User: The target is a DNA/RNA-binding protein Alba-like domain-containing protein from Harpellales.

Target sequence: MGKLKPPIYKPAINEIYVTKNKTKSRSYIRRTKKLLLEKKFPCVIINGLGSAVQNAKSVADAVKKELHDQVSLEQEDSIVKVYEEVLSNNKDQIPKISQTEKPSISIQIRLLSNVRNKI

Starting minibinder: QNYAYPSIQKDGDKAIGTFTVKKSEDETPEDLYLKLKKMLLEVAKEYGVDESDFKMILVEKKIGNNSKIQLMITFKKNQEFIFEKLAEPIKKNQ

Predicted structure:
Amino acid sequence: MGKLKPPIYKPAINEIYVTKNKTKSRSYIRRTKKLLLEKKFPCVIINGLGSAVQNAKSVADAVKKELHDQVSLEQEDSIVKVYEEVLSNNKDQIPKISQTEKPSISIQIRLLSNVRNKI
Amino acid sequence: QNYAYPSIQKDGDKAIGTFTVKKSEDETPEDLYLKLKKMLLEVAKEYGVDESDFKMILVEKKIGNNSKIQLMITFKKNQEFIFEKLAEPIKKNQ
């Protein structure tokens, strides 16, 4: 895996982590549209982990629909390892770290170049 | 050149912070988890914030022979400053 050089020390922050809570989907859609159209980010990345994968896909699809197909979606699926501390009733023991595998999705949403030029 | 800058996202009454972190070849992901948790707890203690207000995970994605590791922390919305304070010692150790 090669590395990407940031253009300046401060990278652009254009990622959204979608949760499994579908009542927040409208907010994610609006934020994505704001980042693309008002803040002029060249792309926004929608991320979903585990049970949030389906909601992340739904959010990205809704953005594309609401922008009248004037964006491209580039989706990457992966399986990731998640490490977290197991809560124990025995406080005298060394904390136990569990490892689980979970699906992960990353969807890059990008305004089509002809739309960007007109705006 | 490749500092991991924190990102903070609010989600209702919670906030989610994300860092990309590096693991040395001699560390296991579990070792890294415990090291970062110790740093988080030291910052939380300094500001009188209860350990139970945070949830921390590491997410490892394999990319060829290498791995990208992200530290993700969920905290209450009025405690996102802890995440910013944690960024300084993590940045120093990278």
């Amino acid at each position: 895996m090669g590395k990407l050089k940031p253009p300046i020390y401060k990278p652009a922050i254009n990622e959204i982590y979608v949760t499994k809570n579908k009542t927040k989907s409208r907010s994610y859609i609006r934020r994505t549209k704001k980042l693309l159209l008002e803040k002029k980010f060249p792309c926004v990345i929608i991320n979903g982990l585990g049970s949030a994968v389906q909601n992340a896909k739904s959010v990205a699809d809704a953005v594309k629909k609401e922008l009248h197909d004037q964006v491209s979606l580039e989706q990457e699926d992966s399986i990731v390892k998640v490490y977290e501390e197991v809560l124990s009733n025995n406080k005298d023991q060394i904390p136990k770290i569990s490892q689980t595998e979970k699906p992960s999705i990353s969807i890059q949403i990008r305004l089509l170049s002809n739309v960007r030029n007109k705006i | 050149q490749n500092y991991a800058y924190p990102s903070i996202q609010k989600d209702g009454d919670k906030a989610i912070g994300t860092f990309t972190v590096k693991k040395s070849e001699d560390e296991t992901p579990e070792d890294l988890y415990l090291k970062l948790k110790k740093m988080l707890l030291e910052v939380a203690k300094e500001y009188g914030v209860d350990e139970s207000d945070f949830k921390m995970i590491l997410v490892e994605k394999k990319i060829g022979n290498n791995s990208k590791i992200q530290l993700m922390i969920t905290f209450k919305k009025n405690q996102e400053f802890i995440f910013e304070k944690l960024a300084e010692p993590i940045k120093k150790n990278q």

All structures and effects here are computed, not measured in experiments.

What does Y5K+D11E+I63V+Q70S do to the binder?

Advisor: It is predicted to be harmless, with no real gain, so the starting design remains the baseline. In a binder loop, Glu11 keeps aspartate's hydrogen bond to target Tyr28 and, being longer, also reaches Thr19. Ser70 loses glutamine's bond to target Tyr17, possibly offsetting that. Lys5 gives up a faint contact with target Tyr9.

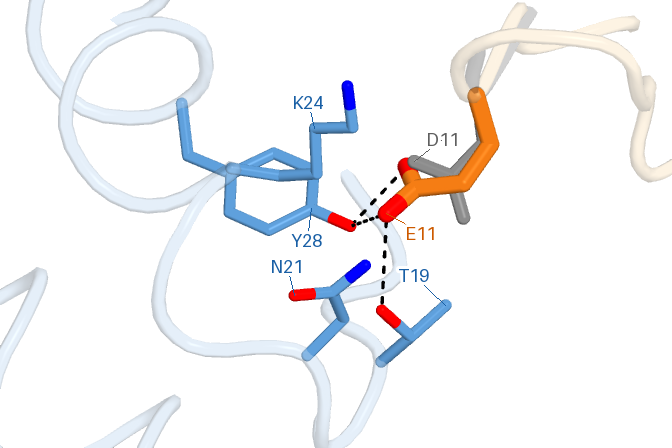
D11E, with the old side chain gray, the new one orange, and target residues including Thr19 and Tyr28 blue. In every panel, a dashed line is a polar contact in that particular model; some don't hold up in repeat predictions, and the text doesn't count them.

User: What about Q1V+E30R+K55L+E60R?

Advisor: This is predicted to destabilize the complex severely. Glu60, on the binder's second strand, hydrogen-bonds to target Tyr83. Arginine keeps the backbone pairing with target Lys81 but loses Tyr83 and puts a positive charge beside that lysine, a plausible source of repulsion. Binder Arg30 also leaves Tyr83, the binder shifts, and its Lys61 loses a salt bridge to target Glu76.

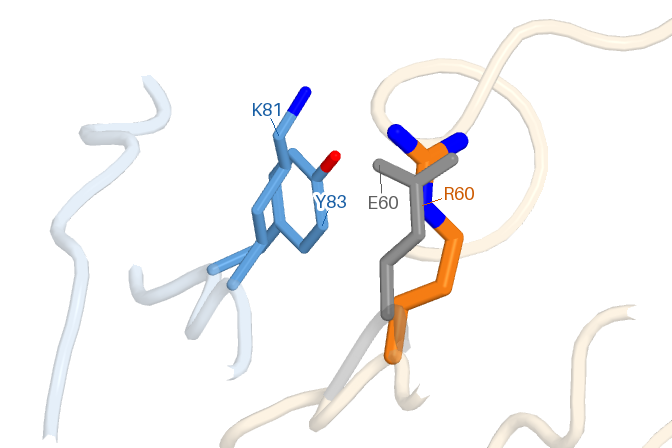
E60R beside target Lys81 and Tyr83.

User: How does Q9T+I57Y+E60Q fare?

Advisor: It is predicted to be harmful. Binder Thr9 still bonds to the backbone of target Tyr17, but rests against Tyr28 instead of Ile16 and Tyr17 as the binder moves. Tyr57 keeps isoleucine's partners, target Val82 and Glu84. Gln60 retains its hydrogen bonds but loses its charge and its fit against target Tyr83. No single cause is isolated.

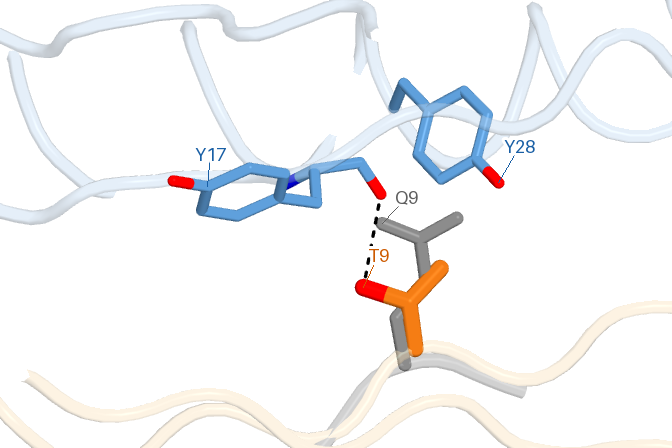
Q9T near target Tyr17 and Tyr28, with the old binder superimposed on the new pose.

User: And D11H+L58P+I63A?

Advisor: The combination is predicted to be very damaging, and the binder cannot be placed reliably. In the baseline, its Leu58 lies against target Tyr83 and pairs with it backbone to backbone. Proline lacks an amide hydrogen and suits strands poorly, so it may break that pairing, though losing binder Asp11 could also matter.

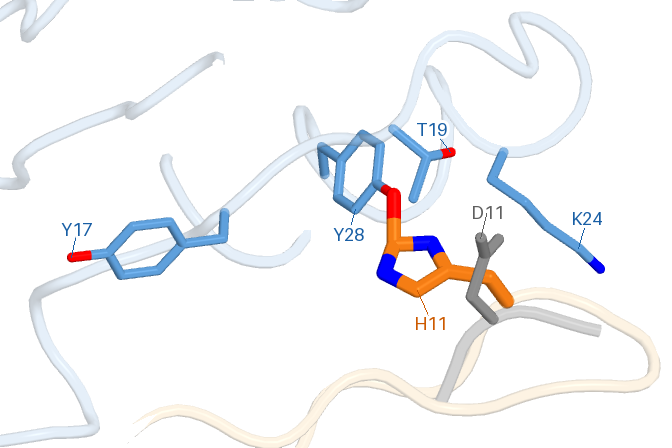
D11H with target Tyr17, Thr19, Lys24 and Tyr28.

User: What happens with Q1N+E30K+L34M?

Advisor: These are predicted to be tolerated, leaving the baseline unchanged. On the binder's first helix, Lys30 lies against target Tyr83 and Ile97 as glutamate does, and adds a bond to the Ile97 backbone. This suggests that the side chain's carbon stem matters more than its charge. Met34 keeps leucine's contact with target Ile97 but not Pro95.

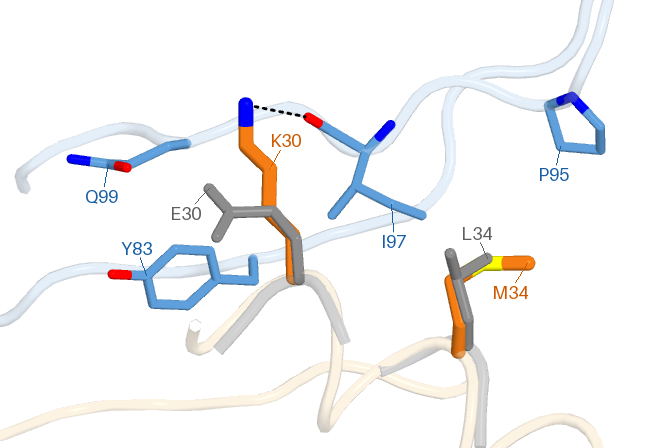
E30K and L34M near target Tyr83, Pro95 and Ile97.

User: What about Q9V+T18I+M56Y+L58D?

Advisor: A strongly harmful effect is predicted, with no dependable structure to show new contacts. Binder Asp58 puts a charge where leucine meets target Tyr83, probably a poor match for that ring. Val9 has no polar side chain to bond with target Tyr17, which may contribute.

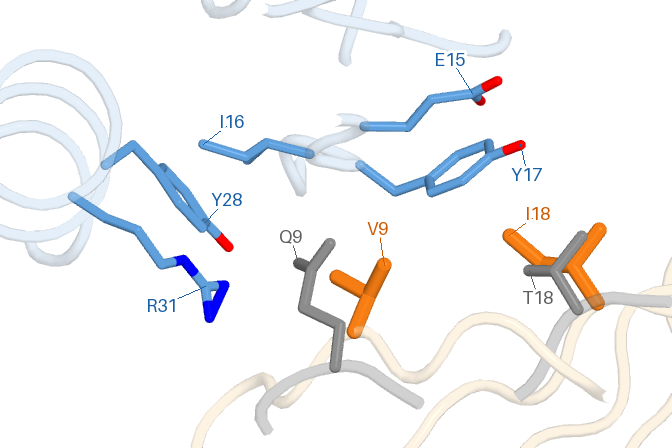
Q9V and T18I near target Ile16, Tyr17 and Tyr28, with the variant superimposed on the earlier pose.

User: How does N2R+Y5F+I63T compare?

Advisor: It is predicted to be neutral and is not kept. Binder Phe5 grazes target Tyr9 just as tyrosine does, so the hydroxyl seems dispensable. Binder positions 2 and 63 make no lasting target contact before or after.

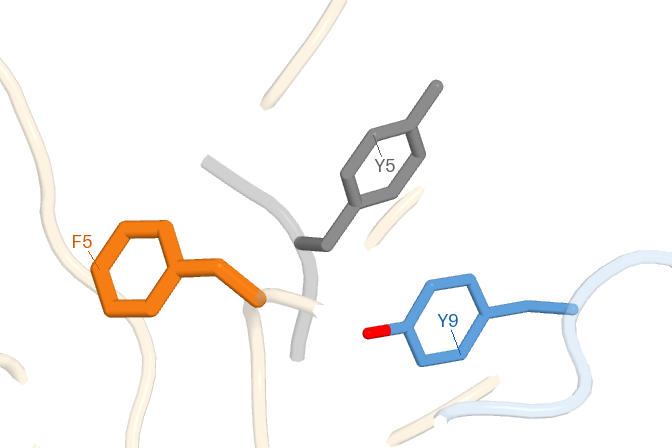
Y5F beside target Tyr9, with the old binder superimposed on the new pose.

User: And Q1H+Y5K+K38S+L86F?

Advisor: The set is predicted to be harmless, but the baseline stays. Binder Lys5 loses only a glancing contact with target Tyr9, and the other substituted positions do not engage the target. Binder Glu60 fits less closely against target Tyr83, at no evident cost.

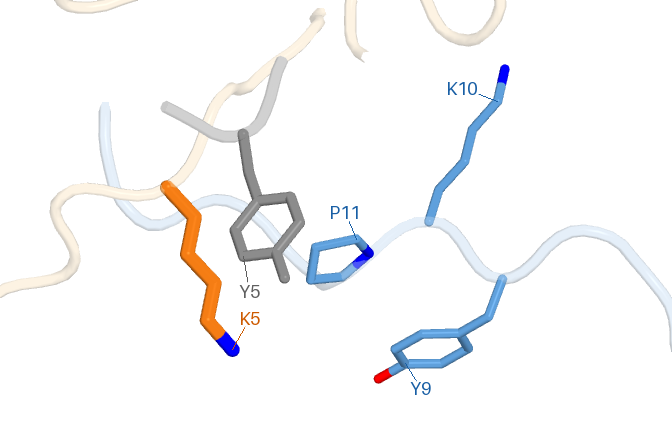
Y5K near target Tyr9, Lys10 and Pro11.

User: What does Y5M+L34I+M56A+E60R do?

Advisor: It is predicted to destabilize the complex. Binder Arg60 again keeps its backbone bond to target Lys81 while losing Tyr83, and Ile34 loses target Pro95. As in the earlier E60R design, the binder shifts and its Lys61 parts from target Glu76. The repetition implicates arginine without proving it responsible.

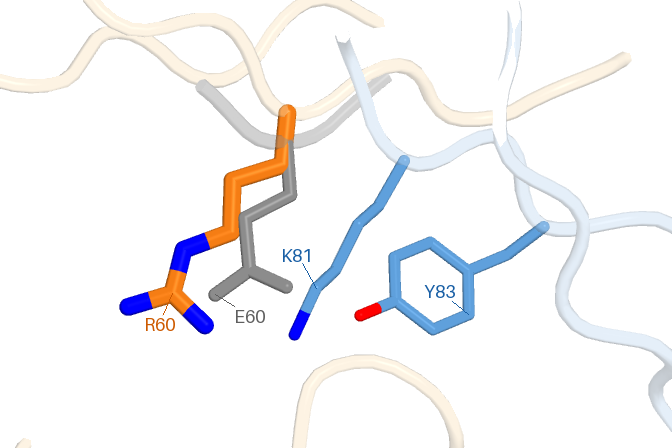
E60R with target Lys81 and Tyr83.

User: How about L34V+K61F+Q70E?

Advisor: This design is predicted to be damaging. Binder Phe61 still covers target Val80 but cannot replace lysine's salt bridge to target Glu76. On the third strand, Glu70 trades a hydrogen bond to target Tyr17 for a like charge near Glu15. The shorter Val34 no longer reaches target Pro95 or Ile97. Any of these could contribute.

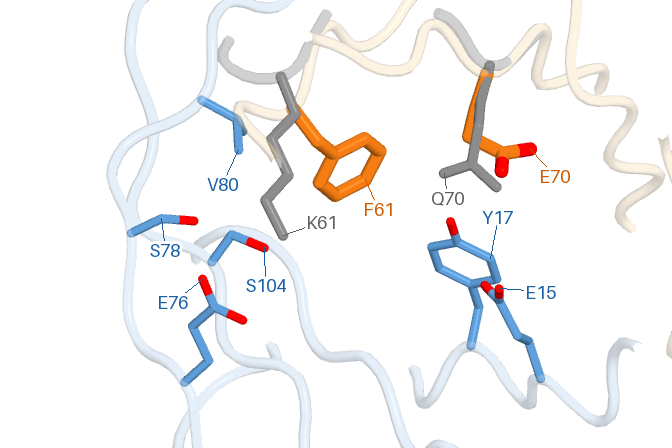
K61F and Q70E near target Glu15, Tyr17, Glu76 and Val80.

User: What comes of Q9Y+I16Y+L58W+K61L?

Advisor: Severe destabilization is predicted, and the binder's placement becomes uncertain. Its Trp58 may be too bulky for leucine's place against target Tyr83, while Leu61 removes the charge that pairs with target Glu76. The new tyrosines might also crowd target Tyr17 and Thr19.

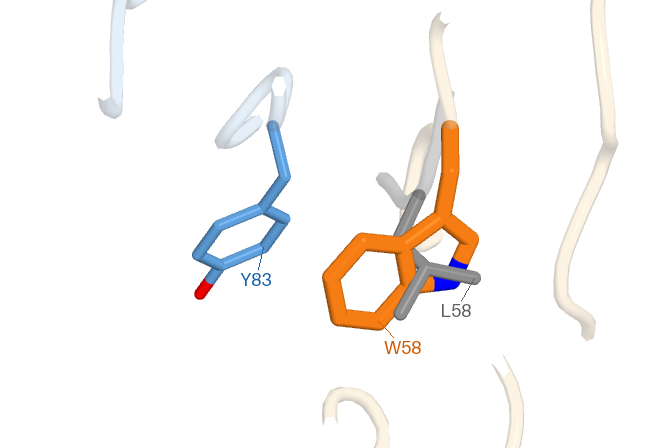
L58W beside target Tyr83.

User: And K37M+K61Y+Q70N?

Advisor: Together they are predicted to be harmful. Binder Lys37 and Lys61 form salt bridges with target Glu85 and Glu76 respectively, and their neutral replacements lose both, a likely reason. Tyr61 still meets target Val80, but the shorter Asn70 only brushes target Tyr17. New contacts with target Pro11 and Leu49 apparently do not compensate.

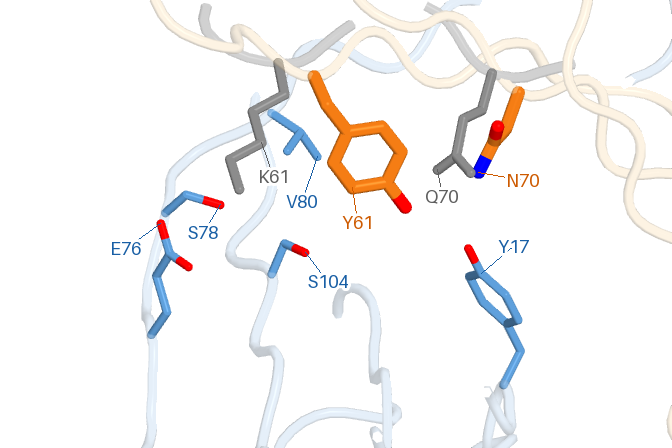
K61Y and Q70N near target Tyr17, Glu76 and Val80.

User: What about D11E+L34F+L58F+N66D?

Advisor: It is predicted to be highly damaging, which the contacts do not readily explain. Binder Phe58 keeps both the backbone bond and the contact with target Tyr83, Phe34 keeps target Ile97, and Glu11 gains a salt bridge to target Lys24. The visible losses are modest: binder position 34 leaves target Pro95, and Glu30 leaves target Tyr83.

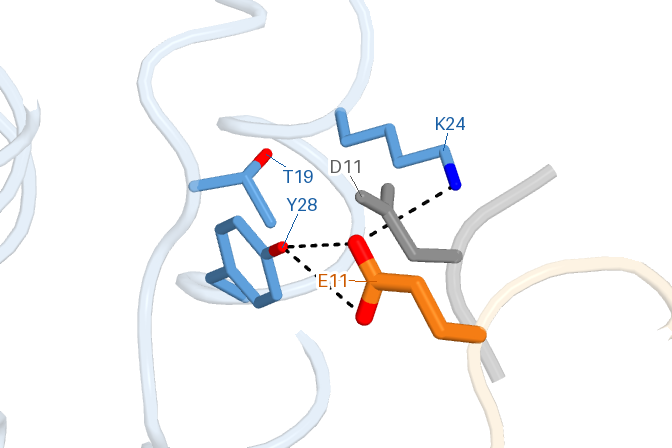
D11E with target Thr19, Lys24 and Tyr28.

User: How does S7N+E84Q+A87L fare?

Advisor: It is predicted to be helpful and becomes the baseline. In a binder loop, Ser7 only skims target Ile13, whereas the larger asparagine settles against Ala12. Binder positions 84 and 87, on the second helix, make no persistent target contact either way. The loop contact may help, but the substitutions' effects cannot be separated.

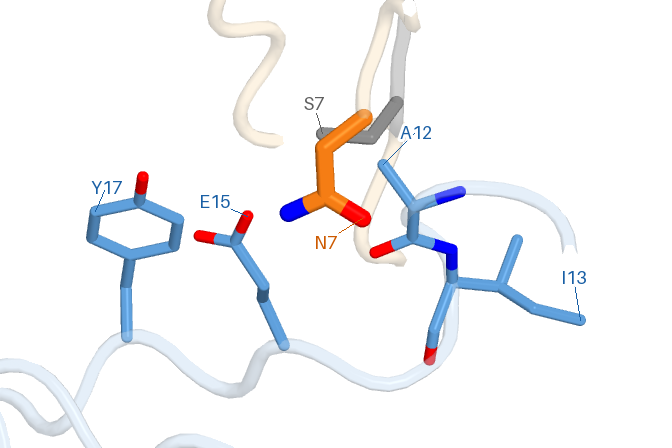
S7N near target Ala12 and Ile13.

User: What does Y5K+N65D+P89K do?

Advisor: Against the new baseline, it is predicted to be tolerated, and it is not carried forward. Binder Lys5 swaps light contacts with target Tyr9 and Ala12 for similarly light ones with Lys10, Ala12 and Ile13. Binder loop positions 65 and 89 remain unengaged.

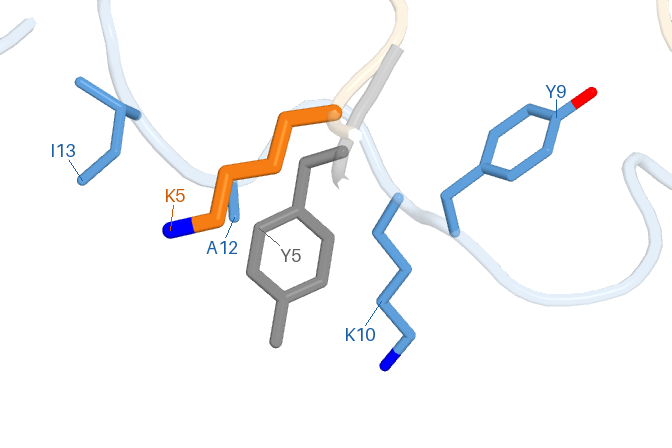
Y5K with target Tyr9, Lys10, Ala12 and Ile13.

User: And I8R+T18V+N66G+I69Y?

Advisor: This is predicted to stabilize the complex and becomes the baseline. On the binder's first strand, Val18 meets target Tyr17 as threonine does, but with a wholly nonpolar side chain. The other substituted residues make no lasting target contact.

The binder shifts, so its Gln9 and Asp11 release target Tyr17 and Tyr28. In exchange, its Thr20 pairs with the backbone of target Tyr9, Phe19 meets target Ile8, and Ile16 meets target Thr19. This rearrangement may explain the gain, though no one substitution can be credited.

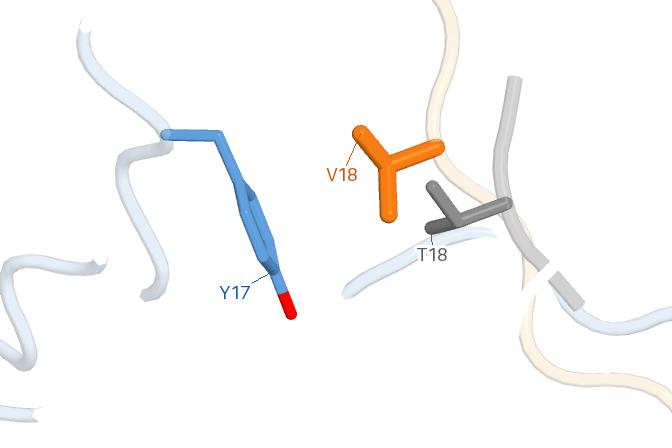
T18V beside target Tyr17.

User: Which design is best overall, and what does this target want?

Advisor: The best predicted design carries S7N+I8R+T18V+N66G+I69Y+E84Q+A87L.

Its sequence: QNYAYPNRQKDGDKAIGVFTVKKSEDETPEDLYLKLKKMLLEVAKEYGVDESDFKMILVEKKIGNGSKYQLMITFKKNQEFIFQKLLEPIKKNQ

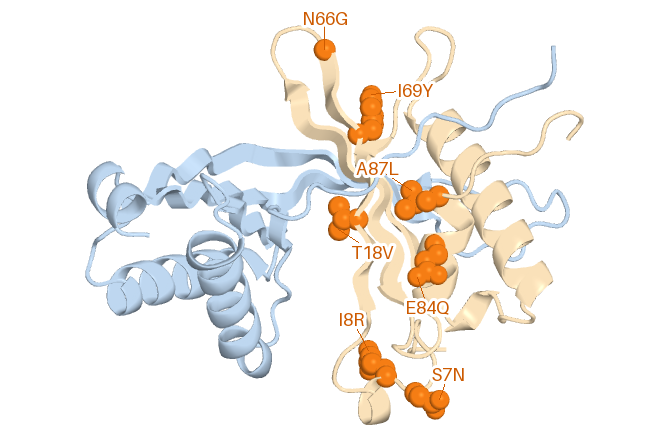
The final complex, with the target pale blue, the binder pale orange, and side chains that differ from the start as orange spheres.

The predictions favor a binder strand whose positions 58 and 60 pair with the backbone of target Tyr83 and Lys81. They prefer leucine at 58 and glutamate at 60, both against the Tyr83 ring, with nonpolar Ile57 and Val59 covering target Val82 and Val80. On the binder's first helix, aromatic Tyr33 spans target Tyr83 to Glu85, while leucine or methionine at 34 reaches target Ile97. Positive side chains at binder 37 and 61 complement target Glu85 and Glu76.

The best design also holds the target's N-terminal loop, through backbone bonds from binder positions 20, 22, 86 and 88, and through nonpolar Phe19, Val21, Leu36 and Leu87 around target Ile8. Binder positions 1, 5 and 63 appear permissive.

The predictions argue against replacing binder Leu58, Glu60 or Lys61, with the caveat that those substitutions always come alongside others. They likewise disfavor a positive charge facing target Lys81 from position 60, or a negative one facing target Glu15 from position 70.